A patch of tyrosines bordered by charged loops asks two things of a binder: nonpolar surface to cover the rings, and polar partners for the groups that lose their water when the complex forms. Such a site lies on a pentapeptide repeat-containing protein from the Rhizobium/Agrobacterium group, approached here with a nanobody.

The target sequence: MQCCSPAKPLVMTCYPKPHNIRERYAAGERHFADLDDDDDCYYDLTGADLRGAVFCGSRFIGDFTNANLEGADFSGCPIKTSIFTGAKLANATFYQASICGTNFLGADLRGANFLEADYYGYRFKSGDLPDH

The starting nanobody: QVQLQESGGGLVQAGGSLRLSCAASGTIFSIILMGWYRQAPGKEREFVAAILRSGSTNYADSVKGRFTISRDNAKNTVYLQMNSLKPEDTAVYYCAVFALDEATGAIYEYWGQGTQVTVSS

This is the structural model for those sequences.
Amino acid sequence: MQCCSPAKPLVMTCYPKPHNIRERYAAGERHFADLDDDDDCYYDLTGADLRGAVFCGSRFIGDFTNANLEGADFSGCPIKTSIFTGAKLANATFYQASICGTNFLGADLRGANFLEADYYGYRFKSGDLPDH
Amino acid sequence: QVQLQESGGGLVQAGGSLRLSCAASGTIFSIILMGWYRQAPGKEREFVAAILRSGSTNYADSVKGRFTISRDNAKNTVYLQMNSLKPEDTAVYYCAVFALDEATGAIYEYWGQGTQVTVSS
Repeated sequence: MQCCSPAKPLVMTCYPKPHNIRERYAAGERHFADLDDDDDCYYDLTGADLRGAVFCGSRFIGDFTNANLEGADFSGCPIKTSIFTGAKLANATFYQASICGTNFLGADLRGANFLEADYYGYRFKSGDLPDH
Repeated sequence: QVQLQESGGGLVQAGGSLRLSCAASGTIFSIILMGWYRQAPGKEREFVAAILRSGSTNYADSVKGRFTISRDNAKNTVYLQMNSLKPEDTAVYYCAVFALDEATGAIYEYWGQGTQVTVSS
């Protein structure tokens, strides 16, 4: 059960990945199983509207600062060091996700599901939430 | 900079008890998780127990019912009460502290030097 070791500072070591996720979502796509964390590079999704998006099948790093992720599905996703500062995550699910290094400061977690998410070996129980 | 002071290890006979302590000092950061991990010779480090700032706890299946983790938030200290010790519990026990820099959102992990626990049969 290896989460984040060693942890890195928030400062990222590479440019944001080029991506078209916003365009794909606007065109009606909801399943993003093709994302990666190559070279520890991240997807810039700050402020994005990604309500109901499903990220299952991907291992990636996302900057979701102030994004709308209501009802989004991160189940089983390895998303270590992702940023959810100020994100709208009502009813989102992180069931069995790997979330080491991920912060939720100021996020709306009403109804969010973290059951069995992994956080440095701590496995969330029903009703547990990370610091937010 | 967080500094960790571990104590409480040692040699004990099977069925005995030990209490580990780990005090974190020197931080302006929020300590969001404190935990204990162990590594036996020739094996990978494994999760033992951790406690969230809220007080919620989690334990490895191998120690449930025998070990109790607690924290004193005023002292930034985490404790592991280890009862009914078995030879299989023999390992170096490491305290870990996970601190959030609220200005940047980064989470830093800090590890103790390790303390030996030896359970003789």

Residues are numbered sequentially along each chain, without an antibody numbering scheme. Every structure described, and every gain, loss or tie in binding, is a computational estimate rather than a measurement. Each mutant is built on the best design so far, the incumbent, and compared with it.

The first mutant combines S56T in CDR2 with F98M in CDR3. The binder's Ser56 only grazes target Tyr122 and Asp128, while its Phe98 rests against target Tyr120. The calculations indicate that the pair strongly disfavors complex formation, and the starting design stays. Thr56 forms a hydrogen bond to Tyr122 and Met98 still reaches Tyr120, but the binder's Leu33 and Asn58 lose their packing against target Tyr122 and Arg123, respectively. A flexible thioether may be a poor substitute for a flat ring, though the two changes cannot be separated.

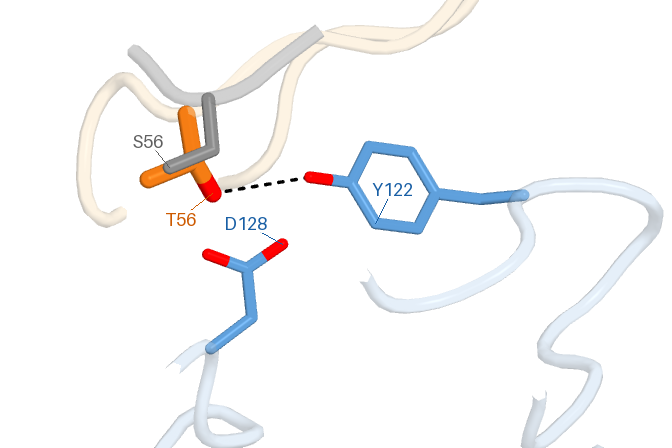
S56T beside target Tyr122 and Asp128, with the old side chain in gray, the new one in orange and target residues in blue. Throughout, dashed lines are the polar contacts of just the one model drawn; the text counts only contacts that most of the models share.

L33F in CDR1 comes with L52I in CDR2. Leu33 lies against the target's Tyr119, Tyr120 and Tyr122, and Leu52 against Tyr119 and Tyr122. Predicted affinity turns out lower, so neither change is kept. Phe33 no longer meets Tyr120, and Ile52 gives up Tyr119. Both replacements are hydrophobic, which suggests that shape matters among these rings as well as nonpolar character.

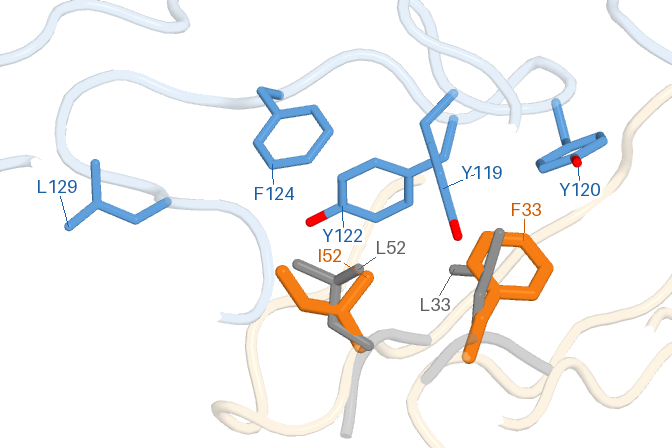
L33F and L52I among target Tyr119, Tyr120, Tyr122, Phe124 and Leu129.

The next mutant joins N58V in CDR2 to Y108W in CDR3. Asn58 contacts target Tyr122 and Arg123 and hydrogen-bonds to the Arg123 backbone, while Tyr108 leans on target Pro9. With both changes applied, binding is predicted to be greatly reduced, and the mutant is dropped. The modelling finds no reliable arrangement of the complex, so new contacts cannot be read. Valine's side chain cannot hydrogen-bond to a target strand, a plausible cause, but the larger ring at binder position 108 may contribute.

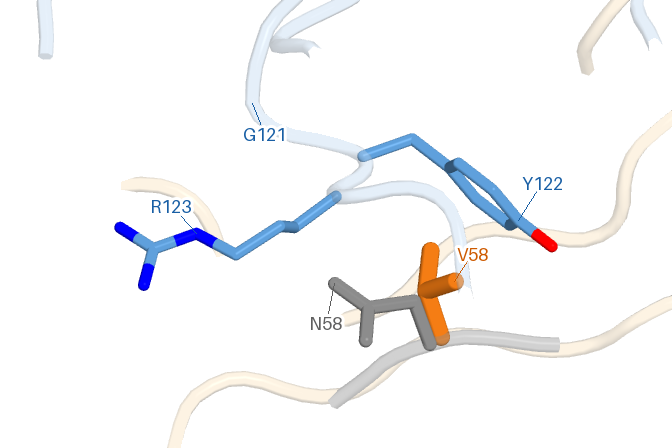
N58V laid onto the earlier design's pose, near target Gly121, Tyr122 and Arg123.

S30I and I32S both fall in CDR1. Ser30 has no lasting contact with the target, whereas Ile32 presses against target Tyr119 and Asp131. Given these changes, the model expects improved binding, and the mutant becomes the incumbent. Ser32 hydrogen-bonds to Asp131, which Ile30 merely brushes. The binder's Leu52 trades target Tyr119 for Asp128, and its Ser56 bonds to target Tyr122. A hydroxyl probably suits an acidic neighbor better than a hydrocarbon does, although neither change is tested alone.

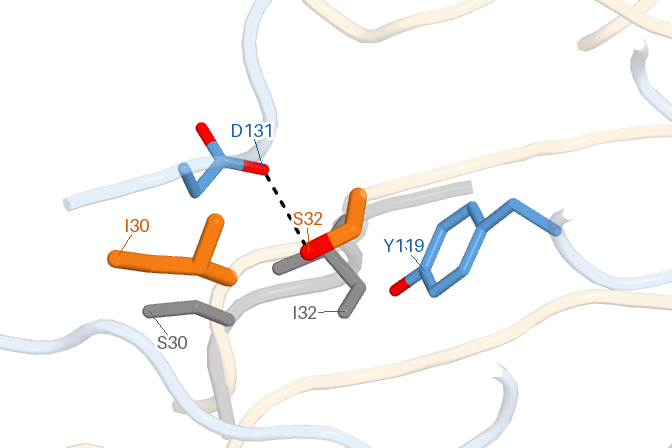
I32S and S30I with target Tyr119 and Asp131.

F98Y adds a hydroxyl to the CDR3 ring that sits against target Tyr120. The binder bearing it is predicted to engage the target less tightly than the incumbent does, and is set aside. Tyr98 keeps the Tyr120 contact, while CDR2 rearranges its contacts around target Asp131. These differences offer no clear explanation, but the hydroxyl may cost more to desolvate than it returns.

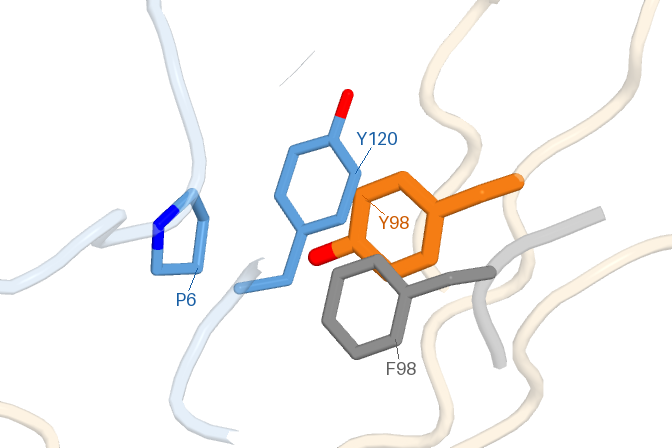
F98Y with target Pro6 and Tyr120.

L52F places a ring in CDR2, where leucine now touches target Tyr122 and Asp128. Of the incumbent and this mutant, the better predicted binder is the mutant, which takes over. Phe52 spans the target's Tyr119, Tyr122, Phe124, Pro130 and Asp131. The backbones of binder Arg53 and Ser54 now hydrogen-bond to Asp131, and that of binder Thr57 to Tyr122. The broad aromatic face seems to fill the space between the target's strand residues and the following loop, outweighing the loss of Arg53's salt bridge to Asp131 and of binder Ser56's hydrogen bonds.

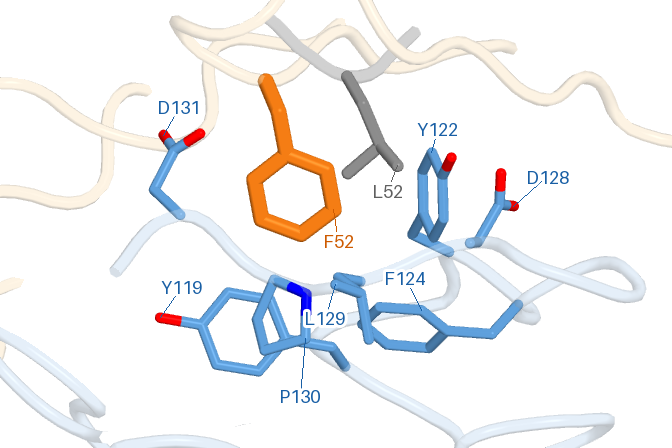
L52F amid target Tyr119, Tyr122, Phe124, Asp128, Pro130 and Asp131.

T57A in CDR2 is paired with A106R in CDR3. Thr57 uses its backbone to bond to target Tyr122 and Lys125, and Ala106 sits against target Pro9. The calculations indicate that the pair favors complex formation, and both changes are carried forward. Ala57 retains the backbone bond to Lys125 but not that to Tyr122, and Arg106 only skims target Met12. The interface gains nothing obvious, so the contacts leave this improvement unexplained.

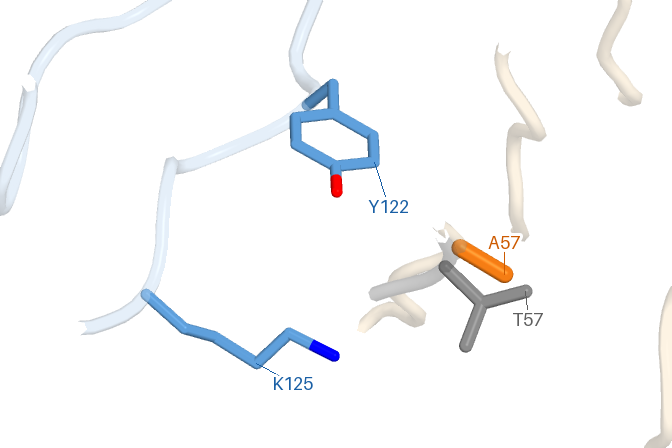
T57A with target Tyr122 and Lys125.

The following mutant carries F52L and R106G. Phe52 covers the target's Tyr119, Tyr122, Phe124, Pro130 and Asp131, while Arg106 lies at the fringe, by target Met12. Computed affinity turns out much lower, and the incumbent stands. The nanobody settles differently, with Leu52 reaching only Tyr122 and Asp128 of the target and Gly106 making no stable contact. Binder Arg53 regains its salt bridge, but it and Ser54 lose their backbone bonds to Asp131. Given the earlier result for L52F alone, removing the ring probably explains part of the drop, and glycine may add to it by loosening CDR3.

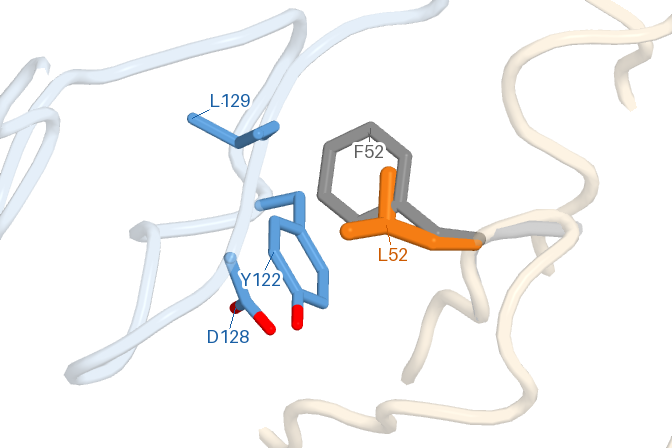
F52L with the old binder laid onto the new pose, near target Tyr122, Asp128 and Leu129.

L100I moves the branch point of a CDR3 side chain that contacts target Asn103 and Leu105. With this change applied, predicted binding is roughly maintained, and the incumbent keeps its leucine. Ile100 holds Asn103 and releases Leu105, while the binder's Ile107 picks up target Thr102 and its Glu109 meets target Tyr120. Small losses and gains appear to cancel.

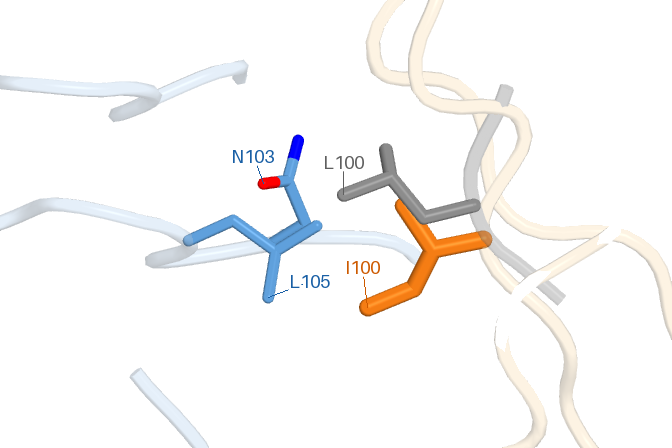
L100I with target Asn103 and Leu105.

L33W and I107H alter CDR1 and CDR3 together. Leu33 touches target Tyr119 and Tyr120, and Ile107 touches target Gly101, Asn103 and Tyr120. Given this pair, the model expects sharply diminished binding, and neither change survives. His107 hydrogen-bonds to the Gly101 backbone, but both new residues lose Tyr120. Binder Phe52 also parts from target Tyr122 and Phe124, and binder Ser32 loses its bond to Asp131. The bulky indole may be prying its neighbors off the target, though the histidine could share responsibility.

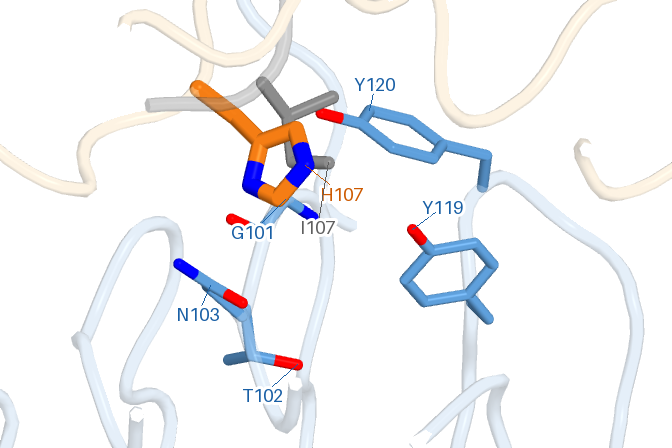
I107H with target Gly101, Thr102, Asn103, Tyr119 and Tyr120.

S54N in CDR2 accompanies F98W in CDR3. Ser54 bonds through its backbone to target Asp131, and Phe98 adjoins target Tyr120. In the model, the binder bearing both engages the target less tightly than the incumbent, which remains. Asn54 keeps the bond to Asp131 and adds one to the backbone of target Leu129. Trp98 still meets Tyr120, although binder Ile107 no longer does. The cause is not isolated, but the methionine, tyrosine and tryptophan mutants together suggest that binder position 98 suits a plain phenyl ring.

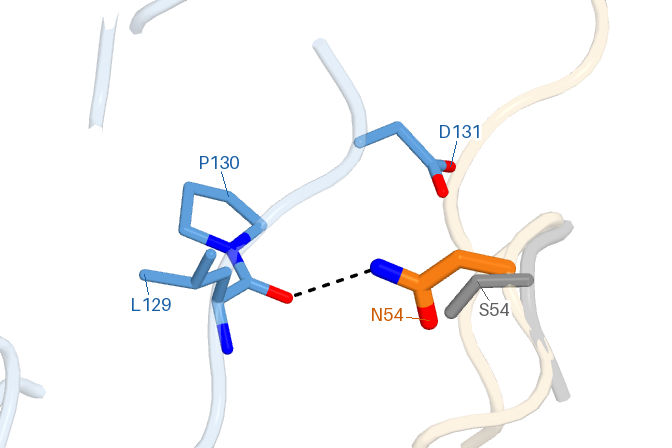
S54N with target Leu129, Pro130 and Asp131.

S32R and N58E introduce charges into CDR1 and CDR2. Ser32 hydrogen-bonds to target Asp131, while Asn58 lies against target Tyr122 and Lys125 and bonds to the Arg123 backbone. Of the two designs, the incumbent is by far the better predicted binder and is retained. The mutant yields no trustworthy model of the complex. Each new charge complements a nearby target residue on paper, but these longer side chains may be unable to reproduce the close hydrogen bonds they replace.

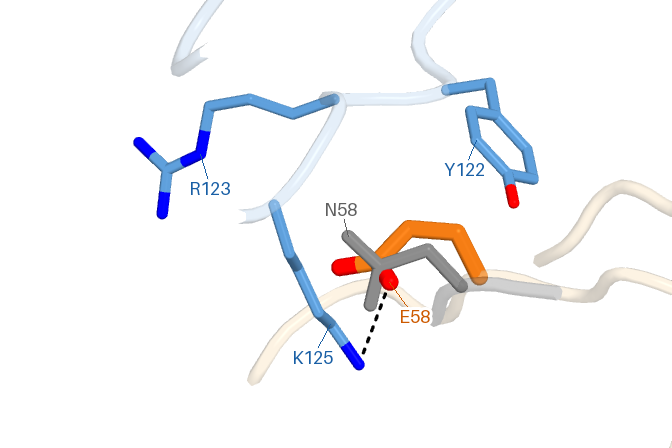
N58E with target Tyr122, Arg123 and Lys125.

N58W alone replaces the same asparagine, with its hold on the target's Arg123 backbone. The calculations indicate that this change strongly disfavors complex formation, and it is discarded. Trp58 finds target Tyr119, Tyr122 and Phe124, but the nanobody moves, its Phe52 losing Tyr122 and Phe124 and its Ser32 losing Asp131. A new salt bridge from binder Asp61 to target Lys125 does not make up for this. The indole apparently competes with Phe52 for the same rings while giving up the amide's backbone bond.

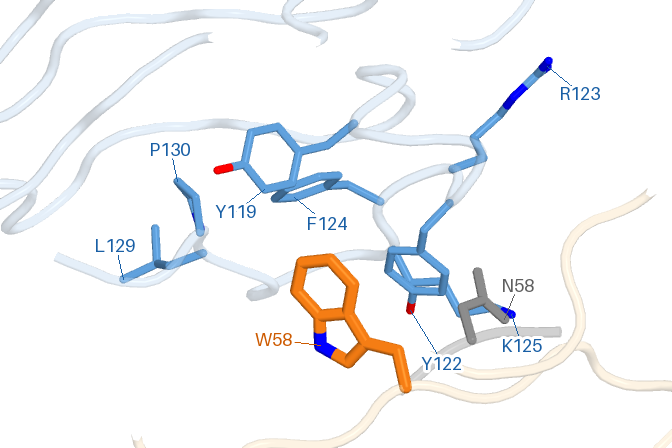
N58W among target Tyr119, Tyr122, Arg123, Phe124 and Lys125.

S32D and L33V change neighbors in CDR1, the serine bonded to target Asp131 and the leucine against target Tyr119 and Tyr120. Modelled affinity turns out far lower, and the pair is not kept. Asp32 hydrogen-bonds to Tyr119 but brings its negative charge close to Asp131, and Val33 falls short of Tyr120. The binder's Ala57 and Asn58 also lose their hydrogen bonds to the target. Charge repulsion and thinner packing may both contribute.

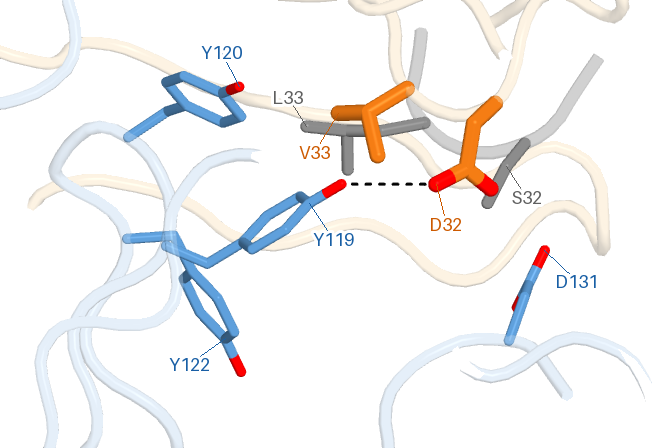
L33V and S32D with target Tyr119, Tyr120, Tyr122 and Asp131.

I107V shortens the CDR3 side chain that meets target Gly101, Asn103 and Tyr120. With this change applied, binding is expected to stay about the same, so the incumbent is unchanged. Val107 keeps only Gly101, while binder Leu33 regains target Tyr122. Either isoleucine's extra reach is worth little, or the recovered packing offsets its loss.

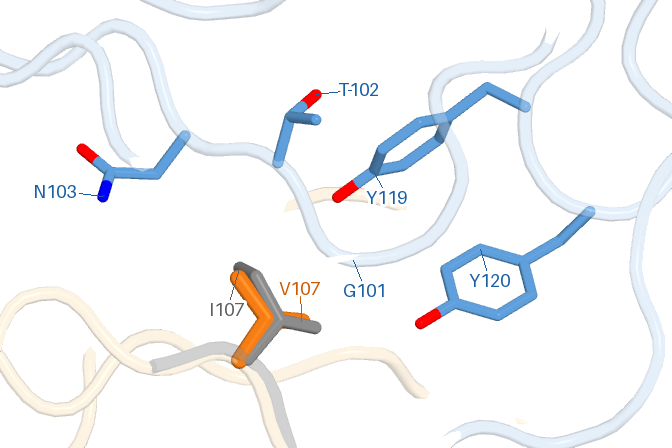
I107V with target Gly101, Thr102, Asn103, Tyr119 and Tyr120.

The best design overall carries S30I, I32S, L52F, T57A and A106R. It is predicted to bind far better than the starting nanobody, and its interface is modelled with confidence.

Its sequence: QVQLQESGGGLVQAGGSLRLSCAASGTIFIISLMGWYRQAPGKEREFVAAIFRSGSANYADSVKGRFTISRDNAKNTVYLQMNSLKPEDTAVYYCAVFALDEATGRIYEYWGQGTQVTVSS

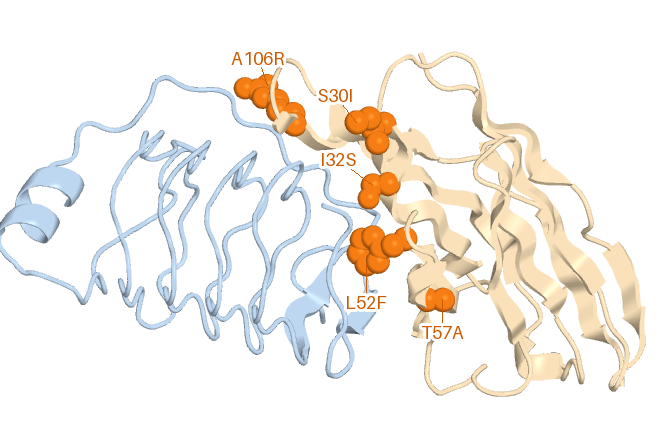
The whole final complex, with the target in pale blue, the binder in pale orange and the side chains that differ from the start as orange spheres.

The predictions favor a binder that covers this target's tyrosines with closely fitted nonpolar side chains. The clearest preference is for phenylalanine over leucine at binder position 52, where it reaches from target Tyr119, Tyr122 and Phe124 to Pro130 and Asp131. Phenylalanine is also favored at position 98, against target Tyr120, and leucine at 33, though the latter is tested only in paired changes. The binder's framework residues Tyr37 and Phe47, never varied, meet the same patch.

Around the rings, the predictions favor compact, neutral hydrogen-bonding groups: the binder's Ser32 and the backbone at positions 53 and 54 for target Asp131, and its Asn58 for the backbone of target Arg123. Binder positions 100 and 107 tolerate the conservative aliphatic changes tried, while Ile30, Ala57 and Arg106 belong to favored pairs without a demonstrated role of their own. The models argue against replacing Asn58 or Phe98, placing a charge at 32, and making 33 larger or smaller. They also caution against valuing a new hydrogen bond or salt bridge when it comes at the expense of the aromatic packing.